# Editing a nanobody against a ParB N-terminal domain-containing protein

The site on this Xanthomonadales protein, which contains a ParB N-terminal domain, posed a mixed chemical problem. Leucines and aromatic rings lay among acidic and basic side chains, so a binder had to cover nonpolar surface without stranding nearby charges away from water. All structures and binding effects described here were computed, and none was measured.

Target sequence: MDETDSIGAERVREAPAVTSTSGYRVDLVPIDTLQLHEEHDASYALQLSRTIQSDGVLLRPVVVEEASRTLLDGHHRLVALRSLGCRVVPCILLDYEDPRITLDSWSPDRSVSRLMVLSAAAHGPLLPPKTTRHIFDPDLGEIRVDLDALLADPAPNCVTTSSI

Starting nanobody (VHH): QVQLVESGGGLVQAGGSLRLSCAASGITFFFYYMAWYRQDPGKQRALVARISGGDGTYYDDSVKGRFTISRDNAKNTVHLQMNSLKPEDTAVYYCNADNDYFNREYWGQGTQVTVSS

The predicted pose of the binder on its target:
Amino acid sequence: MDETDSIGAERVREAPAVTSTSGYRVDLVPIDTLQLHEEHDASYALQLSRTIQSDGVLLRPVVVEEASRTLLDGHHRLVALRSLGCRVVPCILLDYEDPRITLDSWSPDRSVSRLMVLSAAAHGPLLPPKTTRHIFDPDLGEIRVDLDALLADPAPNCVTTSSI
Amino acid sequence: QVQLVESGGGLVQAGGSLRLSCAASGITFFFYYMAWYRQDPGKQRALVARISGGDGTYYDDSVKGRFTISRDNAKNTVHLQMNSLKPEDTAVYYCNADNDYFNREYWGQGTQVTVSS
Repeated sequence: MDETDSIGAERVREAPAVTSTSGYRVDLVPIDTLQLHEEHDASYALQLSRTIQSDGVLLRPVVVEEASRTLLDGHHRLVALRSLGCRVVPCILLDYEDPRITLDSWSPDRSVSRLMVLSAAAHGPLLPPKTTRHIFDPDLGEIRVDLDALLADPAPNCVTTSSI
Repeated sequence: QVQLVESGGGLVQAGGSLRLSCAASGITFFFYYMAWYRQDPGKQRALVARISGGDGTYYDDSVKGRFTISRDNAKNTVHLQMNSLKPEDTAVYYCNADNDYFNREYWGQGTQVTVSS
């Protein structure tokens, strides 16, 4: 993969992370390629969007199961960014078998499973808000990604499919 | 320093009411889901009720229609109005604050609720 040629050779999406946090690679991913598995609280998402807009930065990435593009963590962040007109989201892509992921439940009298999450994302219906709890060890940490970088169309070299 | 301070617990006769309060400091309160959990004798903590900054609520089935969670974002307080109390509601009740954006969770010290038959 050679991206040294300027205009005559398109820049193939080089896979350098936008950033990294706590040993997780963070990439910009088109929002429209992600699949939700839970409903969200609309008022919370609205206020979060206002906070992100006022801050001018996003402080926490979302987490996605890579193969299915199922959103594991960050439903309110995704909804907030979408409402601001963002085209991409800072995303950690993980295999669901990654040992850094623990799946738990917010409702101790209900069990949840990875199959339940993937099925809700693929086939619906969406689970109620705060049904699943994905825990990450190490913690995801903080990023500071400029909101303006998320409003632009995906650059040819910033995501999975630049000029591919 | 984050603190969650519960109050309003005590002893009450079956059929009675109590109002729990939790005062929060050291957090940007609106962004926290506030919740009440209870720990029955010999059991793990269980979610009783939760409220978002935007007043979206969730209740465990065992308390629906009897308990009401509310919050006052100006005073950084969350409340649990507990009506029609039953002996099985006897537990230590904990205030919980959870923020998905930073993955931060805080707990209060707990307040005892005892419902006599």

Residues are numbered sequentially along each chain, not by an antibody scheme. In the starting model, binder F30 and F31 in CDR1 lay against the target helix around Q47. In CDR3, Y101 sat among target L48, L58, L59, R60 and R77, while binder D98 and E105 paired with target K130 and R133, respectively. A script chose the edits, making each variant from the best design so far, called the template.

## G53P and N103T

The variant with G53P and N103T showed enhanced predicted binding. In CDR2, G53 had made no steady contact, whereas proline rested against target Y44. In CDR3, threonine gave up the asparagine's contact with target R60 and its hydrogen bond to D139. Elsewhere, the binder's D100 backbone gained a hydrogen bond to target R77, and binder S52 lost one to target D41.

Proline may have helped by covering an aromatic surface and stiffening its loop, although neither edit was tested alone. Both entered the template.

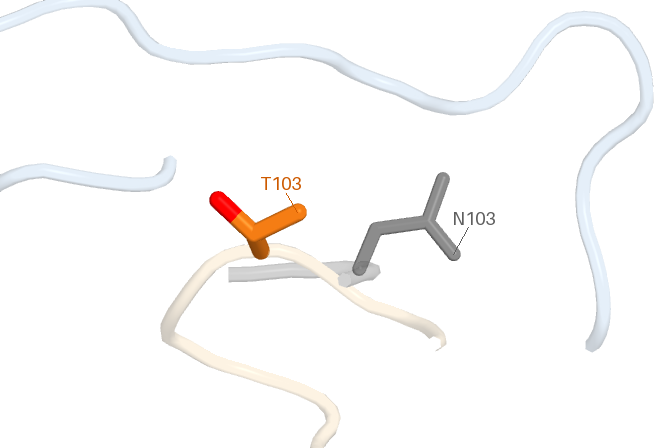
N103T, with the old side chain in gray overlaid on the new one in orange; target residues, blue in the close-ups, are too distant to appear here. Only one of the repeated predictions is pictured each time, with dashes for its possible hydrogen bonds; the text goes by what most predictions agree on, which may be fewer bonds.

## F31M and Y101L

Carrying F31M and Y101L, the modelled complex appeared far less stable than the template. Binder F31 had covered target Y44, Q47, L48 and T51, and binder Y101 had filled its leucine- and arginine-lined site while hydrogen bonding to the target's L59 backbone. The variant could not be placed reliably, so its contacts were unknown. Losing the broad rings and the tyrosine hydroxyl was a plausible cause, and neither edit was kept.

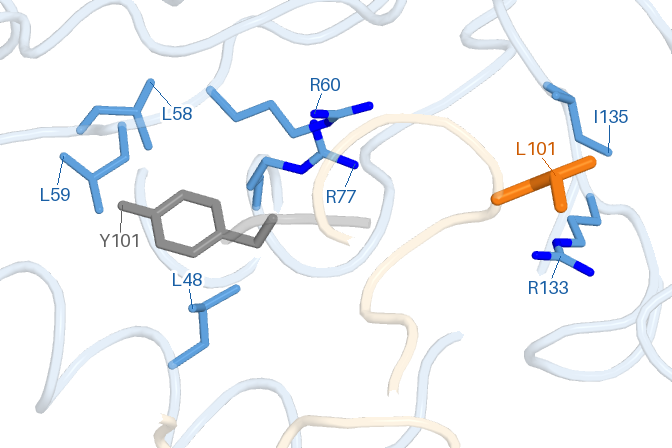
Y101L overlaid on the template complex, near target L48, L58, L59, R60 and R77.

## D98E and Y101G

With D98E and Y101G applied, binding was expected to weaken greatly. Binder D98 had formed a salt bridge with target R133, and glutamate kept that charge on a longer arm. Glycine removed the entire side chain at 101, chemically the more drastic change. No dependable arrangement emerged to show how either residue behaved, and the template stood.

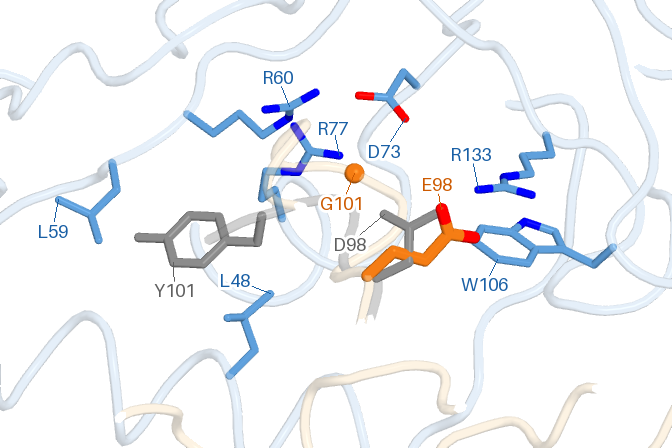
Y101G and D98E overlaid on the template complex, with target residues including L48, L59, R77, W106 and R133.

## D98A and D100E

Predicted binding after D98A and D100E deteriorated sharply. Alanine removed the charge that had paired with target R133. Binder D100 had formed a salt bridge with target R77 close to the target's acidic D73, and its backbone had bonded to R60 and R77. A longer acid might have fitted poorly between those charges, but the variant's placement was too uncertain to tell. Both edits were dropped.

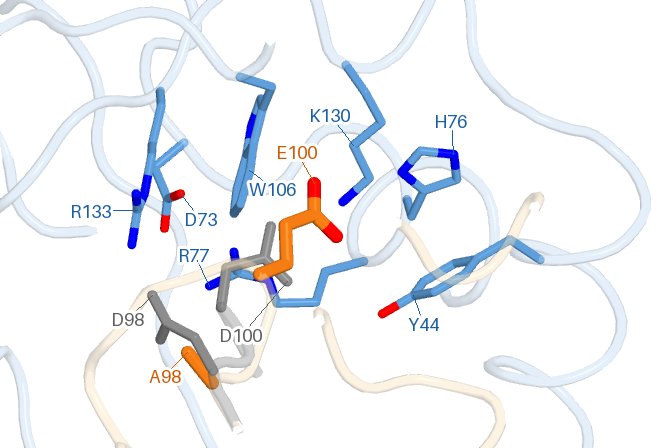
D100E and D98A overlaid on the template complex, near target D73, R77, W106, K130 and R133.

## Y33P and Y58E

The Y33P and Y58E variant had greatly diminished predicted binding. In the template, Y33 of CDR1 had leaned on target W106 and K130, and Y58 of CDR2 on target P108. Both rings were removed, and no trustworthy complex resulted. Proline, which lacks a backbone NH, may also have distorted the end of CDR1. The template was unchanged.

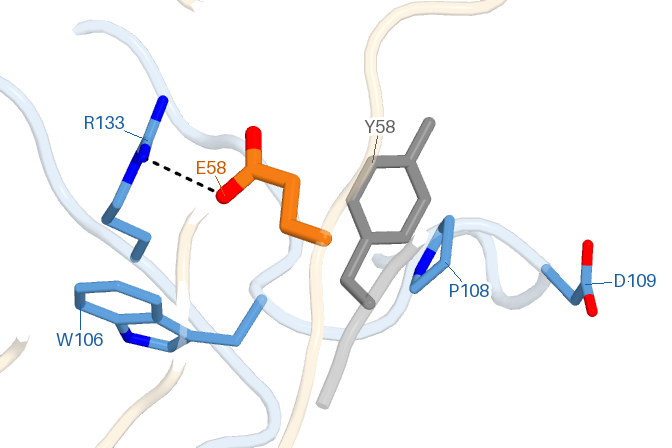
Y58E, with target W106, P108, D109 and R133.

## Y33W and Y58D

Carrying Y33W and Y58D, the modelled complex appeared far more stable than the template. The binder shifted: W33 kept the contact with target K130 but exchanged W106 for Y44 and H76. Binder D58 lost the tyrosine's contact with target P108 and found no steady partner.

Binder S52 and the G54 backbone gained hydrogen bonds to target D41, and binder T103 gained one to target R60. Meanwhile, binder F31 left target L48, and the D100 backbone released target R77. The larger indole plausibly spanned the target's rings and seated CDR2 better, though the edit at 58 may have contributed to the shift. This variant became the template.

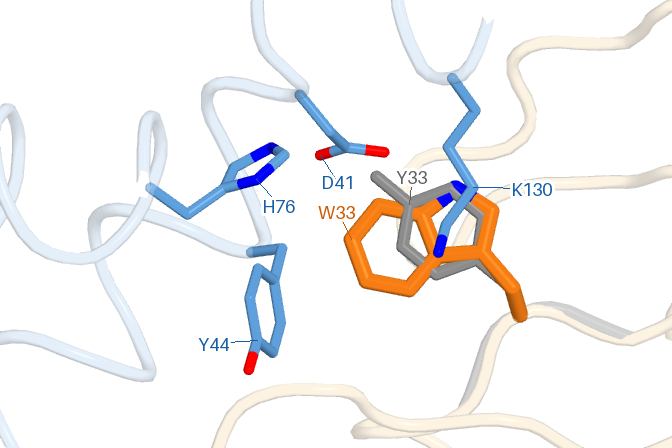
Y33W, with the old binder overlaid on the new complex, beside target D41, Y44, H76 and K130.

## R50Y and Y59A

With R50Y and Y59A applied, binding was expected to weaken. R50 in CDR2 had lain against target W106 and hydrogen bonded to the K130 backbone. Tyrosine instead bonded to the target's P129 backbone and rested against K130. Binder position 59 had no steady contact before or after. The cost may have come from leaving W106, or from removing a ring that supported the nanobody itself. Neither edit was retained.

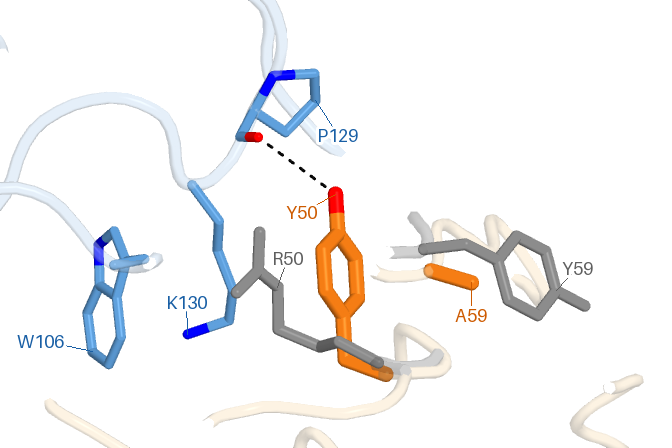
R50Y and Y59A, with target W106, P129 and K130.

## N99I and T103E

Computed binding after N99I and T103E deteriorated greatly. In CDR3, isoleucine replaced the hydrogen bond from N99 to target Y44 with nonpolar contact. E103 exchanged threonine's hydrogen bond to target R60 for a salt bridge and also bonded to the target's G141 backbone, but it approached the acidic D139. Binder R50 lost contact with target W106.

Charge repulsion and the missing polar partner for Y44 may together have outweighed the new salt bridge. The template stayed.

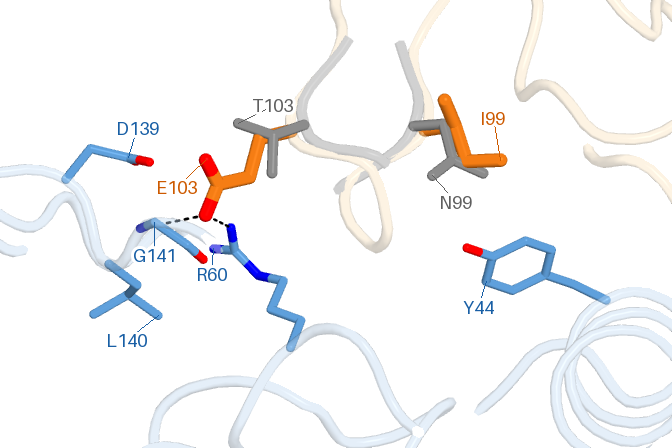
T103E and N99I, with target Y44, R60, D139, L140 and G141.

## Y101F and F102S

The variant with Y101F and F102S showed sharply diminished predicted binding. Phenylalanine kept the ring at 101 but lacked the hydroxyl that presumably bonded to the target's L59 backbone. Binder F102 had only grazed target T51. This suggested that the hydroxyl mattered, although serine could also have altered the shape of CDR3, and the variant had no reliable placement to inspect. It was set aside.

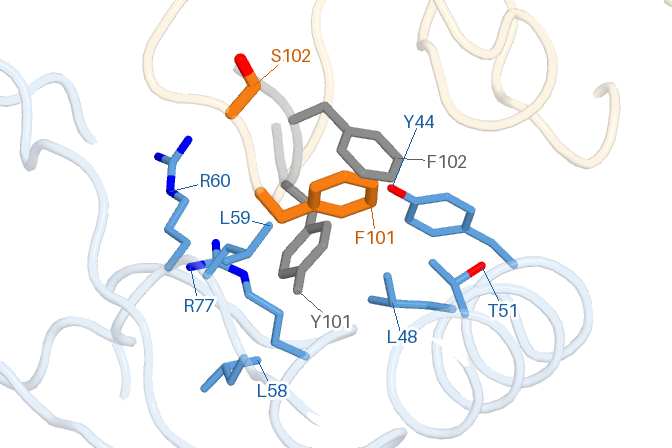
Y101F and F102S, with target residues including L48, T51, L59, R60 and R77.

## F30H and R50E

Carrying F30H and R50E, the modelled complex appeared less stable than the template. Binder F30 had covered target S43 and Q47, whereas histidine merely brushed Q47. E50 formed a salt bridge with target K130 but gave up the arginine's backbone bond there and its contact with W106.

Binder F31 also left target Y44. Binder D100 moved away from target D73 and traded its R77 salt bridge for hydrogen bonds to Y44 and R77. The new charge pair apparently did not repay these losses, and the edits were discarded.

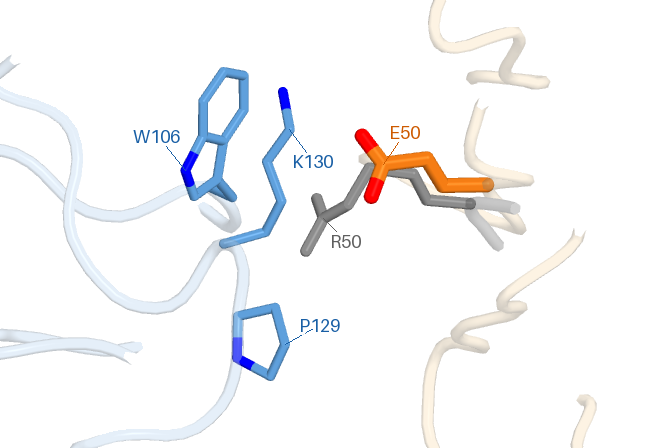
R50E, with target W106, P129 and K130.

## F31I and S52V

With F31I and S52V applied, binding was expected to weaken substantially. Isoleucine kept the contact with target Q47 but touched T51 instead of Y44. Valine had no hydroxyl to preserve serine's hydrogen bond to target D41. The binder shifted, its G54 also released D41, and W33 moved from target Y44 and H76 to W106. The large loss probably reflected this wider rearrangement, and the template was retained.

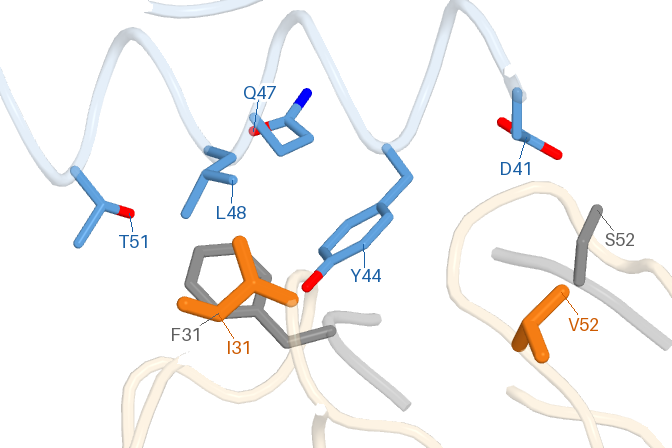
F31I and S52V, with target D41, Y44, Q47, L48 and T51.

## W33Y and D98Y

Predicted binding after W33Y and D98Y deteriorated steeply. The restored Y33 met target W106 and hydrogen bonded to K130, but no longer reached Y44 or H76. Binder D98 had only skimmed target W106 and K130, and Y98 made similarly faint contact with R60 and D139.

As the binder moved, F30 reached target Y44 and F31 reached L48, but S52 and T103 lost their hydrogen bonds and R50 approached the target's positive R133. Both the smaller ring and the lost negative charge could have contributed. Neither edit was carried forward.

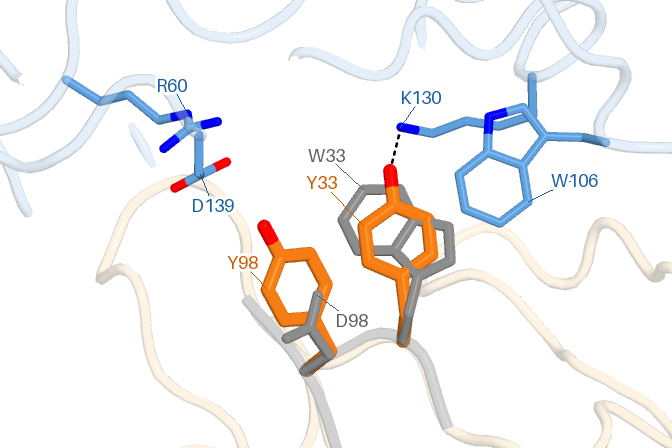
W33Y and D98Y, with the old binder overlaid on the new complex, near target R60, W106, K130 and D139.

## G56I and N99E

The G56I and N99E variant had greatly enhanced predicted binding. G56 in CDR2 had lacked a steady contact, while isoleucine lay against target D41. E99 preserved the hydrogen bond to target Y44. Binder F30 gained contact with Y44 and binder D98 with target W106, and the backbone bond to target R60 passed from binder D100 to Y101.

Isoleucine may have added useful buried surface, and a carboxylate may have accepted the tyrosine's hydrogen bond better than an amide. Their shares could not be separated, and both entered the template.

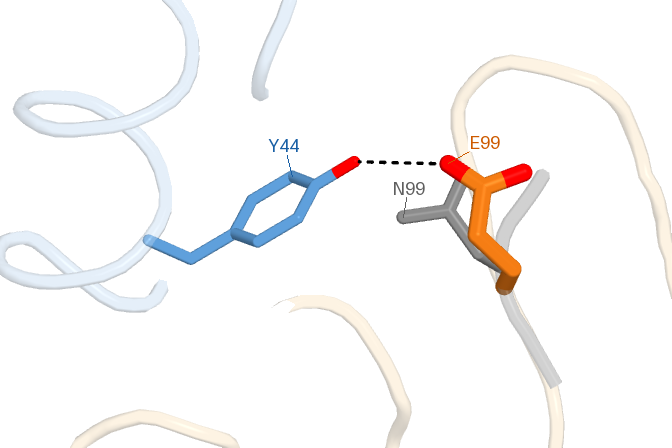
N99E, beside target Y44.

## F30Y and Y101G

Carrying F30Y and Y101G, the modelled complex appeared far less stable than the template. Y30 kept target Y44 and Q47 but lost S43. G101 retained none of the tyrosine's packing or hydrogen bonds and only grazed target D73 and R77. The binder shifted, pulling F31 off target Q47 and W33 off Y44 and H76, and bringing its R104 near target R60. Emptying the site at 101 probably unseated the other contacts, and the edits were dropped.

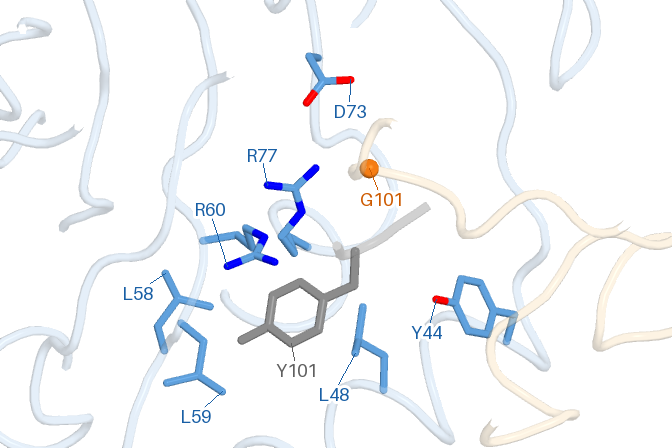
Y101G, with target residues including L48, L59, R60, D73 and R77.

## R50V and Y101R

With R50V and Y101R applied, binding was expected to weaken greatly. Valine removed a positive charge near target R110, but also lost the arginine's hold on target K130. R101 kept only target L48 among the tyrosine's partners, and its charge likely suited a site flanked by target R60 and R77 poorly. Binder W33 and E99 both lost target Y44, and gains such as binder F31 reaching target T51 seemingly did not compensate. The template stood.

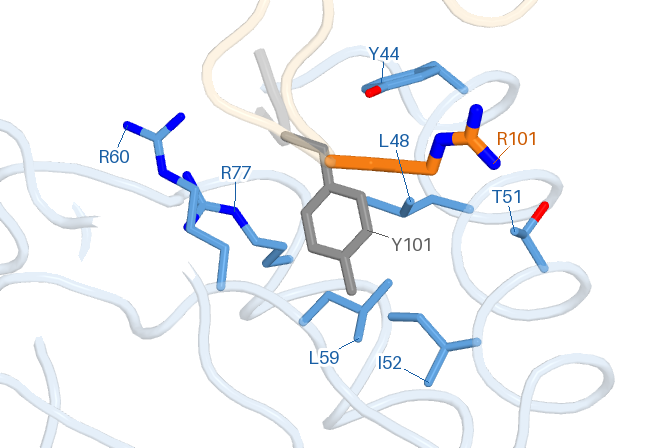
Y101R, with target residues including Y44, L48, L59, R60 and R77.

## The resulting design

The best design carried Y33W, G53P, G56I, Y58D, N99E and N103T. It was predicted to bind far better than the starting nanobody, with a confidently modelled interface.

Final sequence: QVQLVESGGGLVQAGGSLRLSCAASGITFFFYWMAWYRQDPGKQRALVARISPGDITDYDDSVKGRFTISRDNAKNTVHLQMNSLKPEDTAVYYCNADEDYFTREYWGQGTQVTVSS

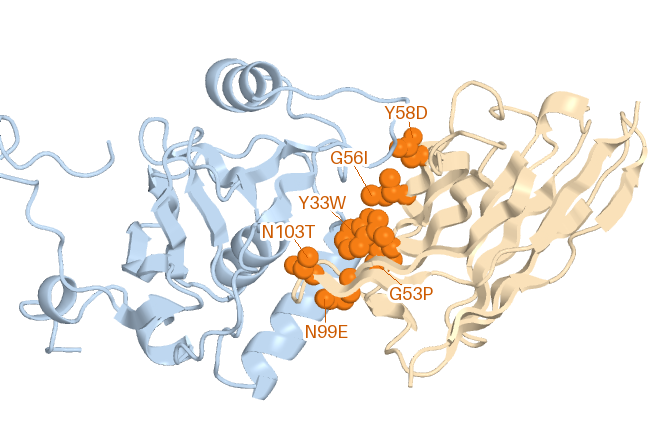
The whole final complex, with the target pale blue, the binder pale orange and the side chains changed from the start as orange spheres.

## What the predictions favored

Because edits came in pairs, preferences at single positions remained inferences. The most consistent was tyrosine at binder 101, offering a ring to the target's leucines and a hydrogen bond to its L59 backbone. Every variant that replaced it, even with phenylalanine, fared far worse.

Around target Y44, the predictions favored phenylalanines at binder 30 and 31, tryptophan at 33, proline at 53 and a hydrogen-bond acceptor such as glutamate at 99. Target D41 was served by the binder's S52 hydroxyl, G54 backbone and nonpolar I56.

The target's basic residues were matched by acids: binder D98, D100 and E105 engaged target R77, K130 and R133, and binder D58 reached target R110 in the final model. Charge matching alone was a poor guide, however. Variants with new salt bridges from binder 50 or 103 lost to templates holding arginine and threonine there. The predictions argued against placing an acid beside target D139, stripping polar partners from target D41 or Y44, and shrinking the aromatic side chains at binder 31, 33 and 101.